Antibody Fv design against a KOW domain protein

A binder for this site on the KOW domain protein from Aminomonas paucivorans had to cope with mixed chemistry. Acidic and basic side chains lay among small hydrophobic patches and exposed backbone, spread over strands, loops and a helix. Covering such a surface means burying nonpolar groups without leaving charges stranded away from water or a partner.

Target sequence: MGNLGDGAIPELVPGRVVRVRKGHDAGLWCVVVETDPESGRVLLVDGSLHPVDRPKRKNPKHLQVTRTVLEDVAARLASGKSLDNGWLARRIAALRDRGDAS

Starting Fv: VH: EVKLVESGGGLVKPGGSLKLSCAASGFPKFLNLMSWVRQTPEKRLEWVVSIANSGVAIYLDSVKGRFTVSRDNARNILYLQMTSLRSEDTAMYFCARRSLGLIASGDQYEVWGAGTSVTVSS VL: DVLMTQTPLSLPVSLGDQASISCRSSQTLEDSDGDSYLDWFLQKPGQSPKLLIYKASNRESGVPDRFSGSGSGTDFTLKISRVEAEDLGVYYCFQYEHVPHTFGGGTKLEIK

This is the structural model for those sequences.
């Protein structure tokens, strides 16, 4: 494990899967679509409660950051392709149902 | 209404540098792809670079290492730093914005600015 | 690089005519999501390009319904059902399925 336990947090890149720790959204699985480098806040979507056109802004301190990255999210955004709410919700549900991404 | 205003073009000698700017407004400051597209004197359109709000960028191979795109998301300004300019870089440079989110009724999928002219000539 | 071939290069018409412009790509533009990533633009004289059709068949906001896009895979068509004077200019197709993103060479729509 080396230094991973010393607070090494995976970078909040587009496609990073996170869980919300606090608030009304506590326990919710989301995907990072953007990080604002000036404020440090992240924009999160899940394709259902927080659809692509209405992302939720969160402080990273309120997130459990997983090692999972949906690589196709980052590639699609950089190529100017749309994200689909249904597709995104299905990807998140598949991760949740596996139980090992948590 | 989406508005994009380019500036910073001019006449420069081969090997020179220019920095283009695009002041943008009229759209949410998330889930945007911003691009530079150029139109040659022969009227051919050529995509140059795109950058997402995250800072992830993809470049036309012929400009890699010479051109750097960047964004000031707080001020909603897109930049293109051009160095080692060549005669084939002569073009009108357009800034464009594409929505990456759902297109609500009345939203525009993609809008371009009027462009700024770059001439590379000895 | 994906080659985008437009035909015809020049299309003279009379007002009220139907116009049809073809765009063919050297590789499929259909993504695994089922969409074709092909847009159509119009550049009127003295103006910047404006989007007409995105993802092969979707009209941009404010584009008249006399414009329609069709096709999939490698063959795409832009149709104007009744040409008006404001439709004059150069039409470009553009693909963004593959990097680098590439434009067609243009089709000039002009009045006889």
């Amino acid at each position: 494990m080396g230094n991973l336990g010393d607070g090494a947090i995976p970078e909040l890149v587009p496609g990073r899967v996170v869980r919300v720790r606090k608030g009304h959204d506590a326990g919710l699985w989301c995907v990072v679509v953007e990080t604002d480098p000036e404020s440090g806040r992240v924009l999160l979507v899940d394709g259902s409660l927080h659809p692509v056109d209405r992302p939720k802004r969160k402080n990273p301190k309120h997130l459990q950051v997983t090692r999972t990255v949906l690589e196709d999210v980052a590639a699609r955004l950089a190529s100017g392709k749309s994200l689909d709410n249904g597709w995104l919700a299905r990807r998140i549900a598949a991760l949740r149902d596996r139980g090992d991404a948590s | 209404e989406v508005k994009l205003v380019e500036s910073g073009g001019g006449l420069v000698k081969p090997g020179g540098s220019l920095k283009l700017s695009c002041a943008a407004s009229g759209f949410p400051k998330f889930l945007n792809l911003m691009s530079w597209v150029r139109q040659t004197p022969e009227k051919r359109l050529e995509w140059v670079v795109s950058i997402a709000n995250s800072g992830v960028a993809i470049y036309l191979d012929s400009v890699k290492g010479r051109f750097t795109v960047s964004r000031d998301n707080a001020r909603n300004i897109l930049y293109l730093q051009m160095t080692s300019l060549r005669s084939e870089d002569t073009a009108m440079y357009f800034c464009a914005r594409r929505s990456l989110g759902l297109i609500a009724s009345g939203d525009q999928y993609e809008v371009w600015g009027a462009g700024t002219s770059v001439t590379v000539s000895s | 690089d994906v080659l985008m071939t437009q035909t015809p290069l020049s299309l003279p018409v009379s007002l009220g005519d139907q116009a049809s412009i073809s765009c063919r790509s050297s590789q499929t533009l259909e993504d695994s999501d089922g969409d074709s990533y092909l847009d159509w633009f119009l550049q009127k004289p003295g103006q910047s390009p404006k989007l007409l059709i995105y993802k092969a068949s979707n009209r941009e906001s404010g584009v008249p319904d006399r414009f329609s896009g069709s096709g999939s895979g490698t063959d795409f068509t832009l149709k104007i059902s009744r040409v008006e004077a404001e439709d004059l200019g150069v039409y470009y197709c553009f693909q963004y399925e593959h990097v680098p993103h590439t434009f067609g060479g243009g089709t000039k729509l002009e009045i006889k």

All structures and binding outcomes here were computed, with no measured affinities behind them. Binder residues are marked HC (heavy chain) or LC (light chain) and numbered sequentially along each chain, without an antibody numbering scheme. Each candidate was made from the working design, the best one up to that point, and compared with it.

The first candidate, LC Y37D, scored far below the starting design. In CDR-L1, LC Tyr37 had hydrogen-bonded to target Arg76 and packed against Lys81. Aspartate might seem a natural partner for these basic residues, but it probably lacked the ring's reach and packing surface. No reliable complex was predicted, and the mutation was dropped.

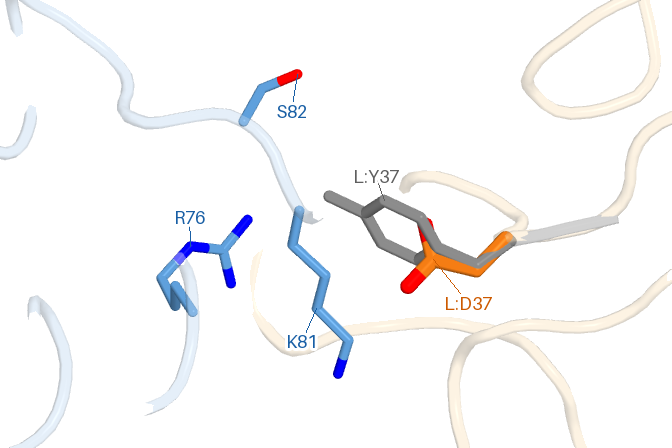
LC Y37D laid onto the earlier pose near target Arg76, Lys81 and Ser82, with the old side chain gray, the new one orange and target residues blue. In every panel, a dashed line is a polar contact in that particular model; the text goes by what most predictions agree on, which may be fewer bonds.

With HC P28D, computed binding went up, and this became the working design. Neither proline nor aspartate at this CDR-H1 position kept up a contact with the target. Next door, however, HC Lys29 gained a salt bridge to target Glu38, and HC Phe30 began to pack on target Asp36. Removing proline's backbone constraint may have let the loop settle closer.

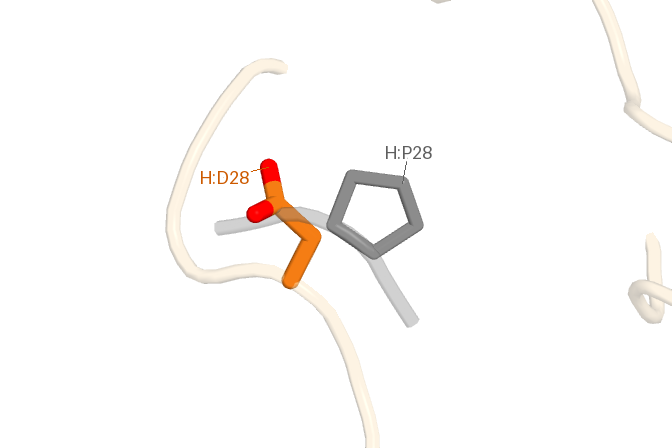
HC P28D, with no target residue near enough to be drawn.

The pair HC N53G and HC G101R scored above the working design and was carried forward. In CDR-H2, glycine gave up the asparagine's hydrogen bond and packing with target Glu34, leaving only a glancing contact. In CDR-H3, HC Arg101 packed on target Asp53, where glycine had made no lasting contact, although it also came near the like charge of target Arg57. Framework HC Ala74 picked up target Glu38, while LC Glu97 lost a backbone hydrogen bond to target Lys81. A long cation beside an acid was a plausible gain, but neither mutation was tested alone.

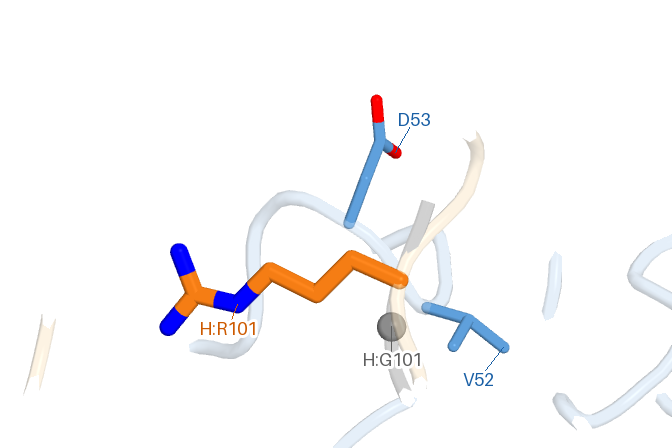
HC G101R beside target Val52 and Asp53.

A candidate combining HC G53R, LC Y37T and LC E97R was expected to be a much weaker binder and was discarded. It had no dependable pose. The mutations put bulk beside target Glu34, removed the tyrosine that held target Arg76 and Lys81, and reversed the charge that had paired with Lys81. Any of these could have done the damage.

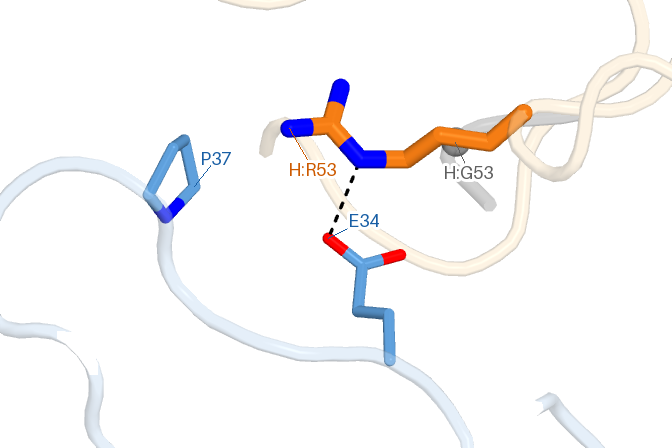
HC G53R near target Glu34 and Pro37.

On its own, HC G53D was computed to be strongly unfavorable and was not kept. HC Gly53 had only grazed target Glu34, and with aspartate the complex could not be modelled with confidence. Since the similarly sized asparagine had been accommodated earlier, repulsion between carboxylates seemed a likelier cause than size alone.

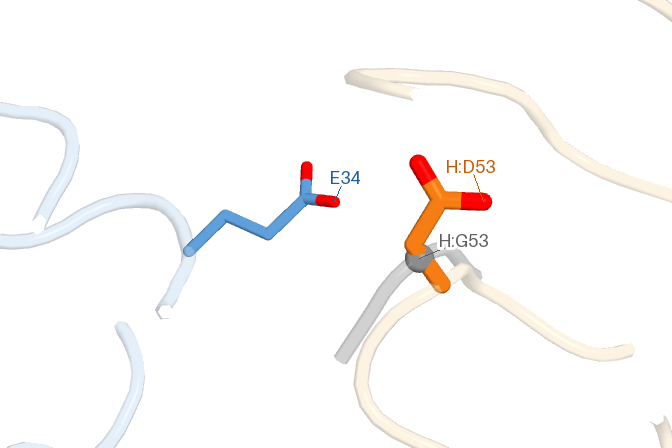
HC G53D next to target Glu34.

Computed binding went down sharply with HC R101Y, so arginine stayed. The tyrosine still packed on target Asp53, added target Val52 and removed the like-charge approach to target Arg57. These contacts did not explain the drop, though losing a positive charge near Asp53 may have contributed.

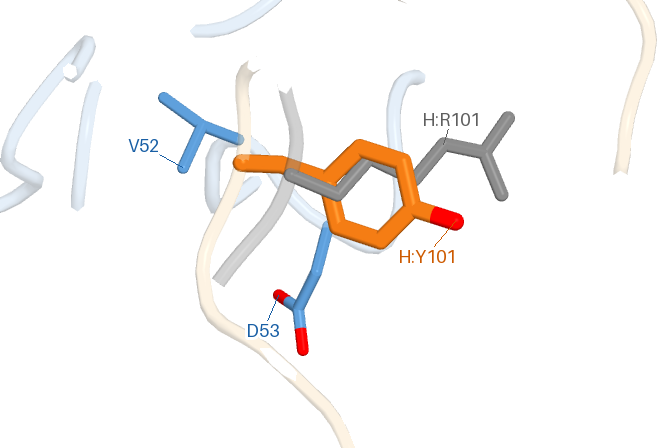
HC R101Y with target Val52 and Asp53.

HC Y109T scored about level with the working design and was not adopted. This CDR-H3 tyrosine had only brushed target Gly80, and threonine made no persistent contact. HC Lys29 gained a salt bridge to target Asp36, while HC Val56 came off target Ala78 and HC Ala74 off target Glu38. The ring appeared to contribute little.

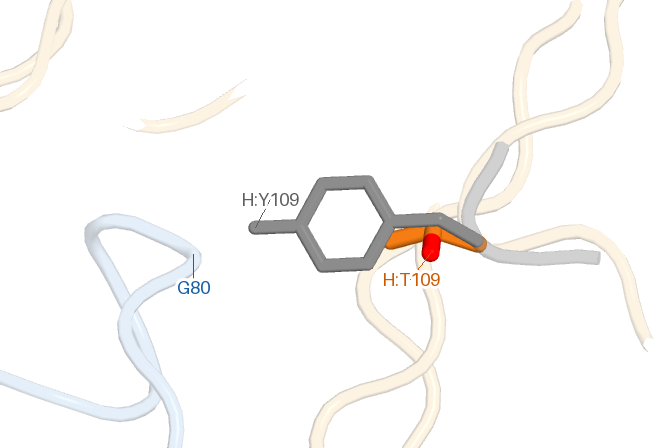
HC Y109T near target Gly80.

The HC R98P candidate fell far below the working design in score and was set aside. HC Arg98, at the base of CDR-H3, had packed against target Gly80, and the proline variant gave no trustworthy pose. Proline removes both the long side chain and a backbone NH, so it may have distorted the loop as well as losing the contact.

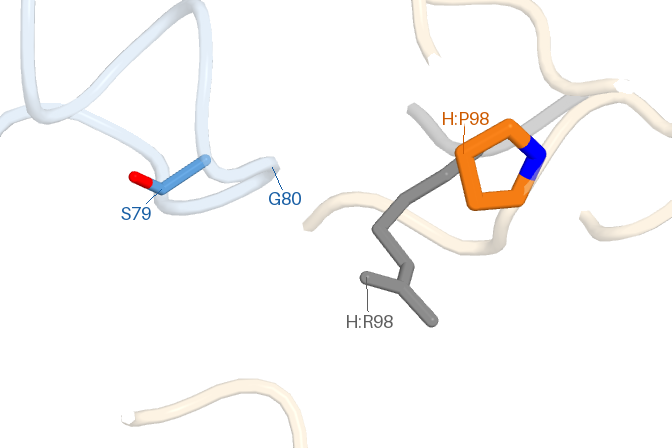
HC R98P laid onto the earlier pose, by target Ser79 and Gly80.

Together, HC L31Y and HC A52K were computed to be highly unfavorable, and both were dropped. HC Leu31 had packed on target Val33 and Pro55, with a backbone hydrogen bond to Glu34, while HC Ala52 had lightly touched target Leu77 and Ala78. No firm pose emerged. The larger ring may have crowded its patch, or the lysine may have brought charge onto a nonpolar surface.

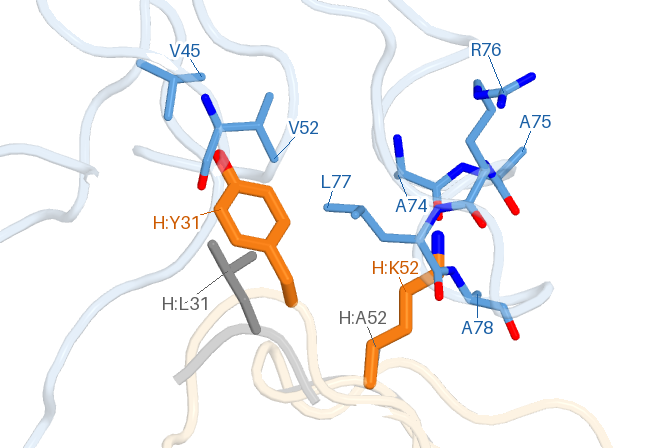
HC L31Y and HC A52K laid onto the earlier pose, with target residues including Val52, Leu77 and Ala78.

Pairing HC F30V with LC Y37T sent computed binding steeply down, and the working design stood. HC Phe30 had lain across target Glu34, Asp36, Leu43 and Arg57, and LC Tyr37 had engaged target Arg76 and Lys81. Short, branched side chains were unlikely to span either surface, but the pose was too uncertain to show which loss mattered more.

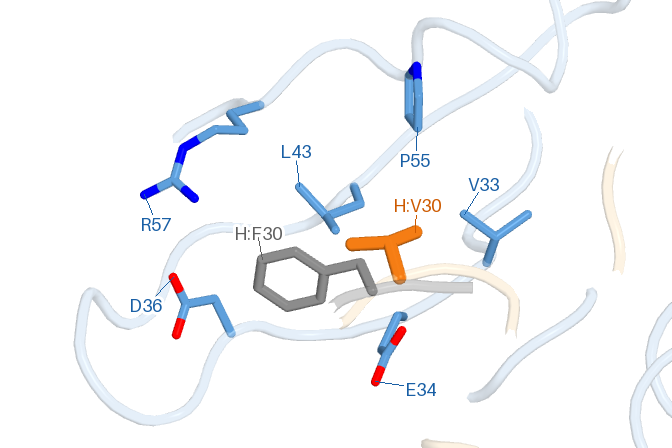
HC F30V among target Val33, Glu34, Asp36, Leu43, Pro55 and Arg57.

HC A52G, HC L100M and LC D31Y gave a candidate expected to be a far weaker binder, which was not pursued. It could not be placed reliably on the target. The mutations removed a methyl group near target Leu77 and Ala78, replaced the leucine packed on target Leu77 and Gly80, and took away the acid that bridged target Arg76 and Lys81. Losing the salt bridges looked the most drastic change, though it was not isolated.

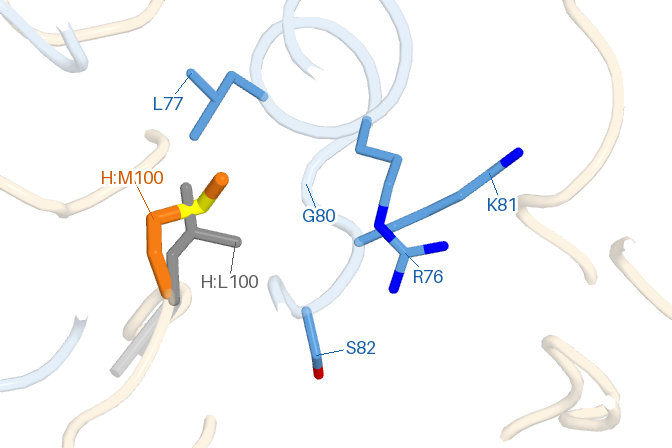
HC L100M near target Arg76, Leu77, Gly80 and Lys81.

The combination of HC A52S, LC Y37I and LC Y96D also scored far lower and was discarded, with no credible pose. Serine brought a hydroxyl toward nonpolar target Leu77 and Ala78, and isoleucine could not supply the tyrosine's hydrogen bond to target Arg76. In CDR-L3, aspartate placed a charge where LC Tyr96 had skimmed target Ser79, Gly80 and Lys81. Their separate effects remained unknown.

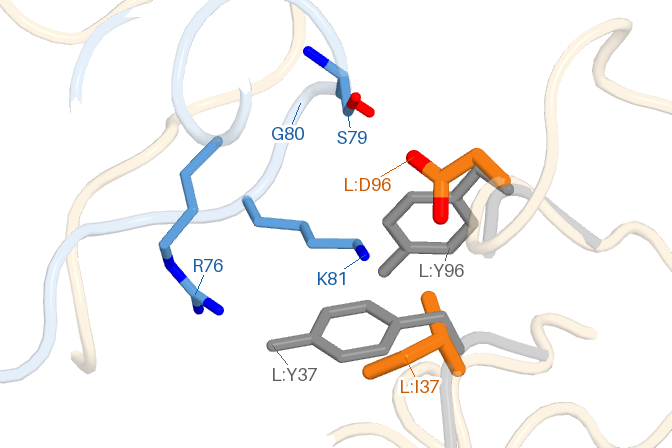
LC Y37I and LC Y96D laid onto the earlier pose, beside target Arg76, Ser79, Gly80 and Lys81.

For HC R101K with LC Y96T, computed binding went down a long way, and neither was kept. Lysine preserved the charge and the packing on target Asp53, while threonine retained only faint contact with target Ser79 and Lys81. HC Leu100 gained target Lys81, but LC His101 lost target Ser79. The smaller threonine may have loosened CDR-L3, or lysine may have been a poor substitute for arginine's flat guanidinium group.

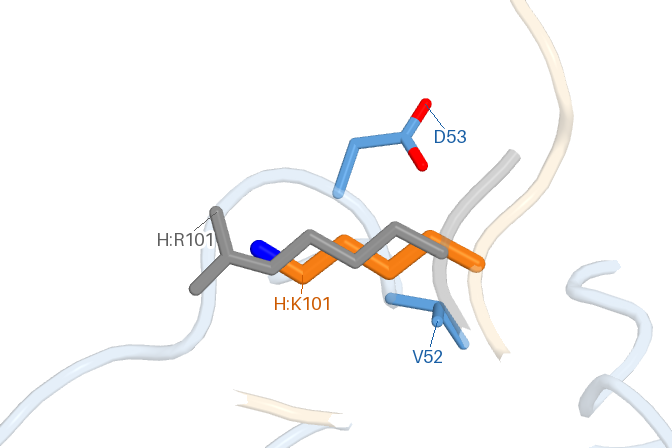
HC R101K beside target Val52 and Asp53.

Introducing HC K29I, HC G53A and HC L102V was computed to be very unfavorable, so the working design was unchanged. Isoleucine could not keep the salt bridge to target Glu38, alanine added a methyl group near target Glu34, and valine shortened the side chain that had rested on target Asp53. Without a reliable pose, the cost could not be assigned.

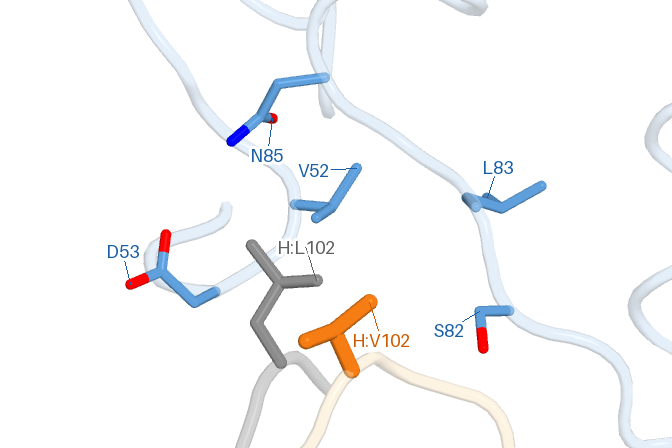
HC L102V with target residues including Val52, Asp53 and Ser82.

A candidate carrying HC A52L, HC L102K and LC Y96H was expected to be a stronger binder and became the working design. HC Leu52 packed on target Leu77 and Ala78, which alanine had scarcely reached. HC Lys102 kept the packing on target Asp53, now with a complementary charge, and LC His96 turned a loose contact into a hydrogen bond with the backbone of target Ser79. HC Leu33 lost target Gly80, and HC Val56 lost target Ala78. Each mutation made chemical sense, but the gain could be credited only to the set.

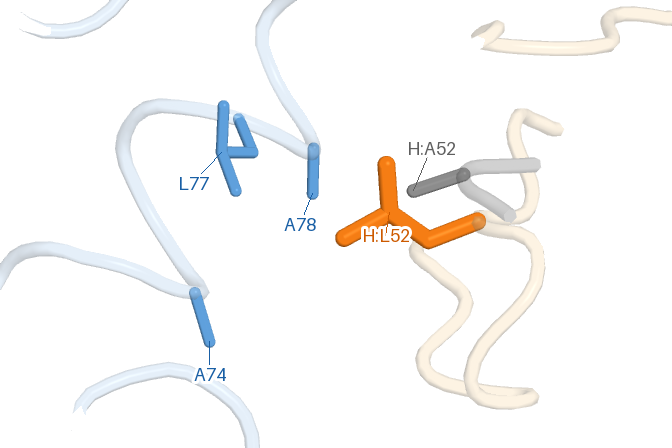
HC A52L by target Ala74, Leu77 and Ala78.

HC S54Y, HC K102N and LC H96I together scored far below the new working design and were dropped. The tyrosine packed on target Pro37, whereas serine had sat against Pro14. Asparagine still touched target Asp53 but carried no charge, and isoleucine lost the hydrogen bond to target Ser79. HC Leu33 regained target Gly80, but HC Leu52 left Ala78 and framework HC Asn73 left Pro37. A displaced CDR-H2 and weaker polar pairing were both possible causes.

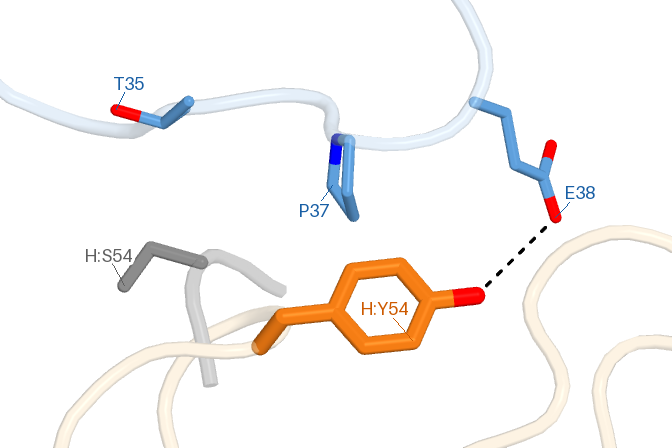
HC S54Y near target Thr35, Pro37 and Glu38, with the old binder laid onto the new pose.

HC S50D drove computed binding down heavily and was not retained. Both serine and aspartate at this CDR-H2 position made only slight contact with target Ala78. HC Phe30 shifted from target Glu34 and Asp36 toward Pro55, and HC Asn73 lost target Pro37. An unpaired carboxylate beside a nonpolar residue may have been costly to bury, pushing the heavy chain out of place.

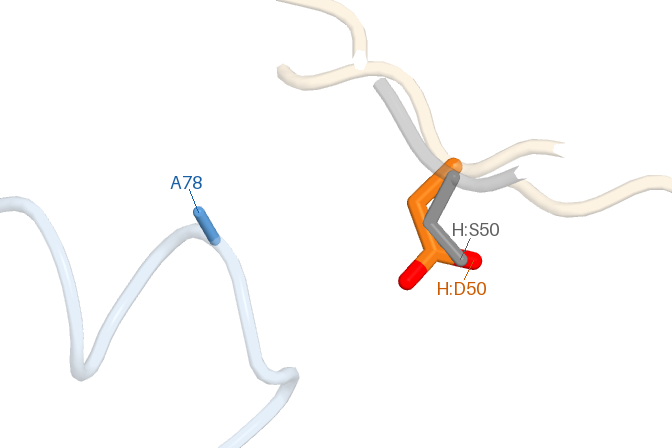
HC S50D beside target Ala78.

With LC E97F, the candidate was expected to be a much weaker binder, and glutamate was kept. Phenylalanine packed on target Lys81 but could not replace the salt bridge. LC Asp31 also lost its salt bridge to Lys81, and LC Tyr37 its hydrogen bond to target Arg76. New contacts from HC Leu33 to target Gly80 and from HC Arg101 to the backbone of target Asp53 did not compensate. The glutamate apparently helped organize the surrounding polar network.

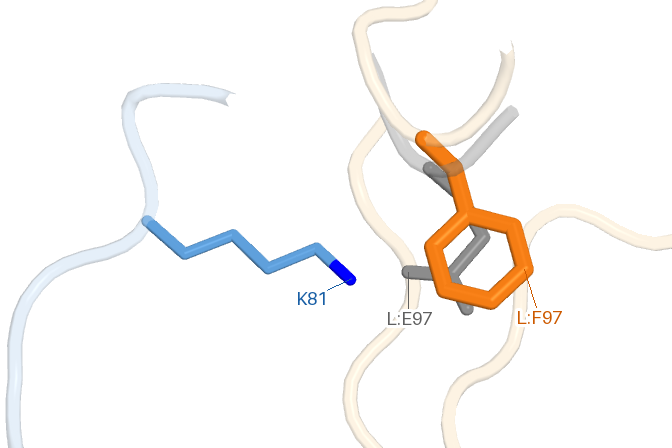
LC E97F against target Lys81.

The best design overall carried HC P28D, A52L, N53G, G101R and L102K, together with LC Y96H. It scored far above the starting Fv, and its interface was predicted with confidence.

Final Fv: VH: EVKLVESGGGLVKPGGSLKLSCAASGFDKFLNLMSWVRQTPEKRLEWVVSILGSGVAIYLDSVKGRFTVSRDNARNILYLQMTSLRSEDTAMYFCARRSLRKIASGDQYEVWGAGTSVTVSS VL: DVLMTQTPLSLPVSLGDQASISCRSSQTLEDSDGDSYLDWFLQKPGQSPKLLIYKASNRESGVPDRFSGSGSGTDFTLKISRVEAEDLGVYYCFQHEHVPHTFGGGTKLEIK

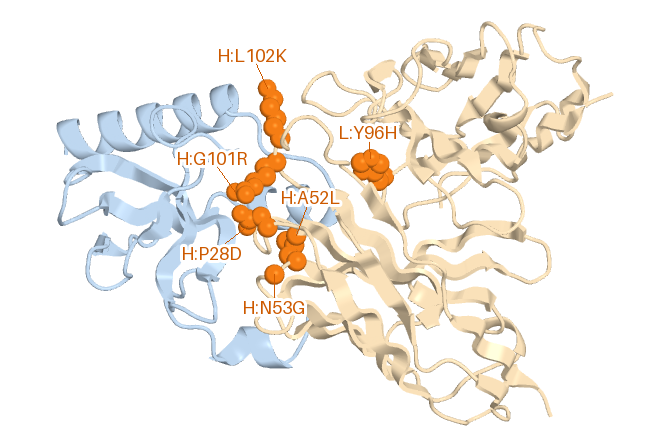
The whole final complex, with the target pale blue, the binder pale orange and side chains that differ from the start shown as orange spheres.

The predictions favored meeting target Arg76 and Lys81 with acids at LC 31, 33 and 97 and a tyrosine at LC 37. Along target Leu77 to Gly80, the best design used leucines at HC 33, 52 and 100, arginine at HC 98, and a histidine at LC 96 that could bond to backbone. On the target's strand side, it placed HC Phe30 over Leu43 and its neighbours, HC Leu31 on Val33, and HC Lys29 opposite Glu38. Near target Asp53, the favored pair was HC Arg101 and Lys102. Several of these preferences rested on retained contacts or grouped mutations and were correspondingly less certain.

Single mutations gave the clearest guidance on what to avoid: aspartate at HC 50, HC 53 or LC 37, proline at HC 98, and an aromatic ring in place of the charge at HC 101 or LC 97. In these predictions, a complementary charge or extra packing alone did not ensure a gain, and the target favored side chains that suited both the reach and the polarity of their spot.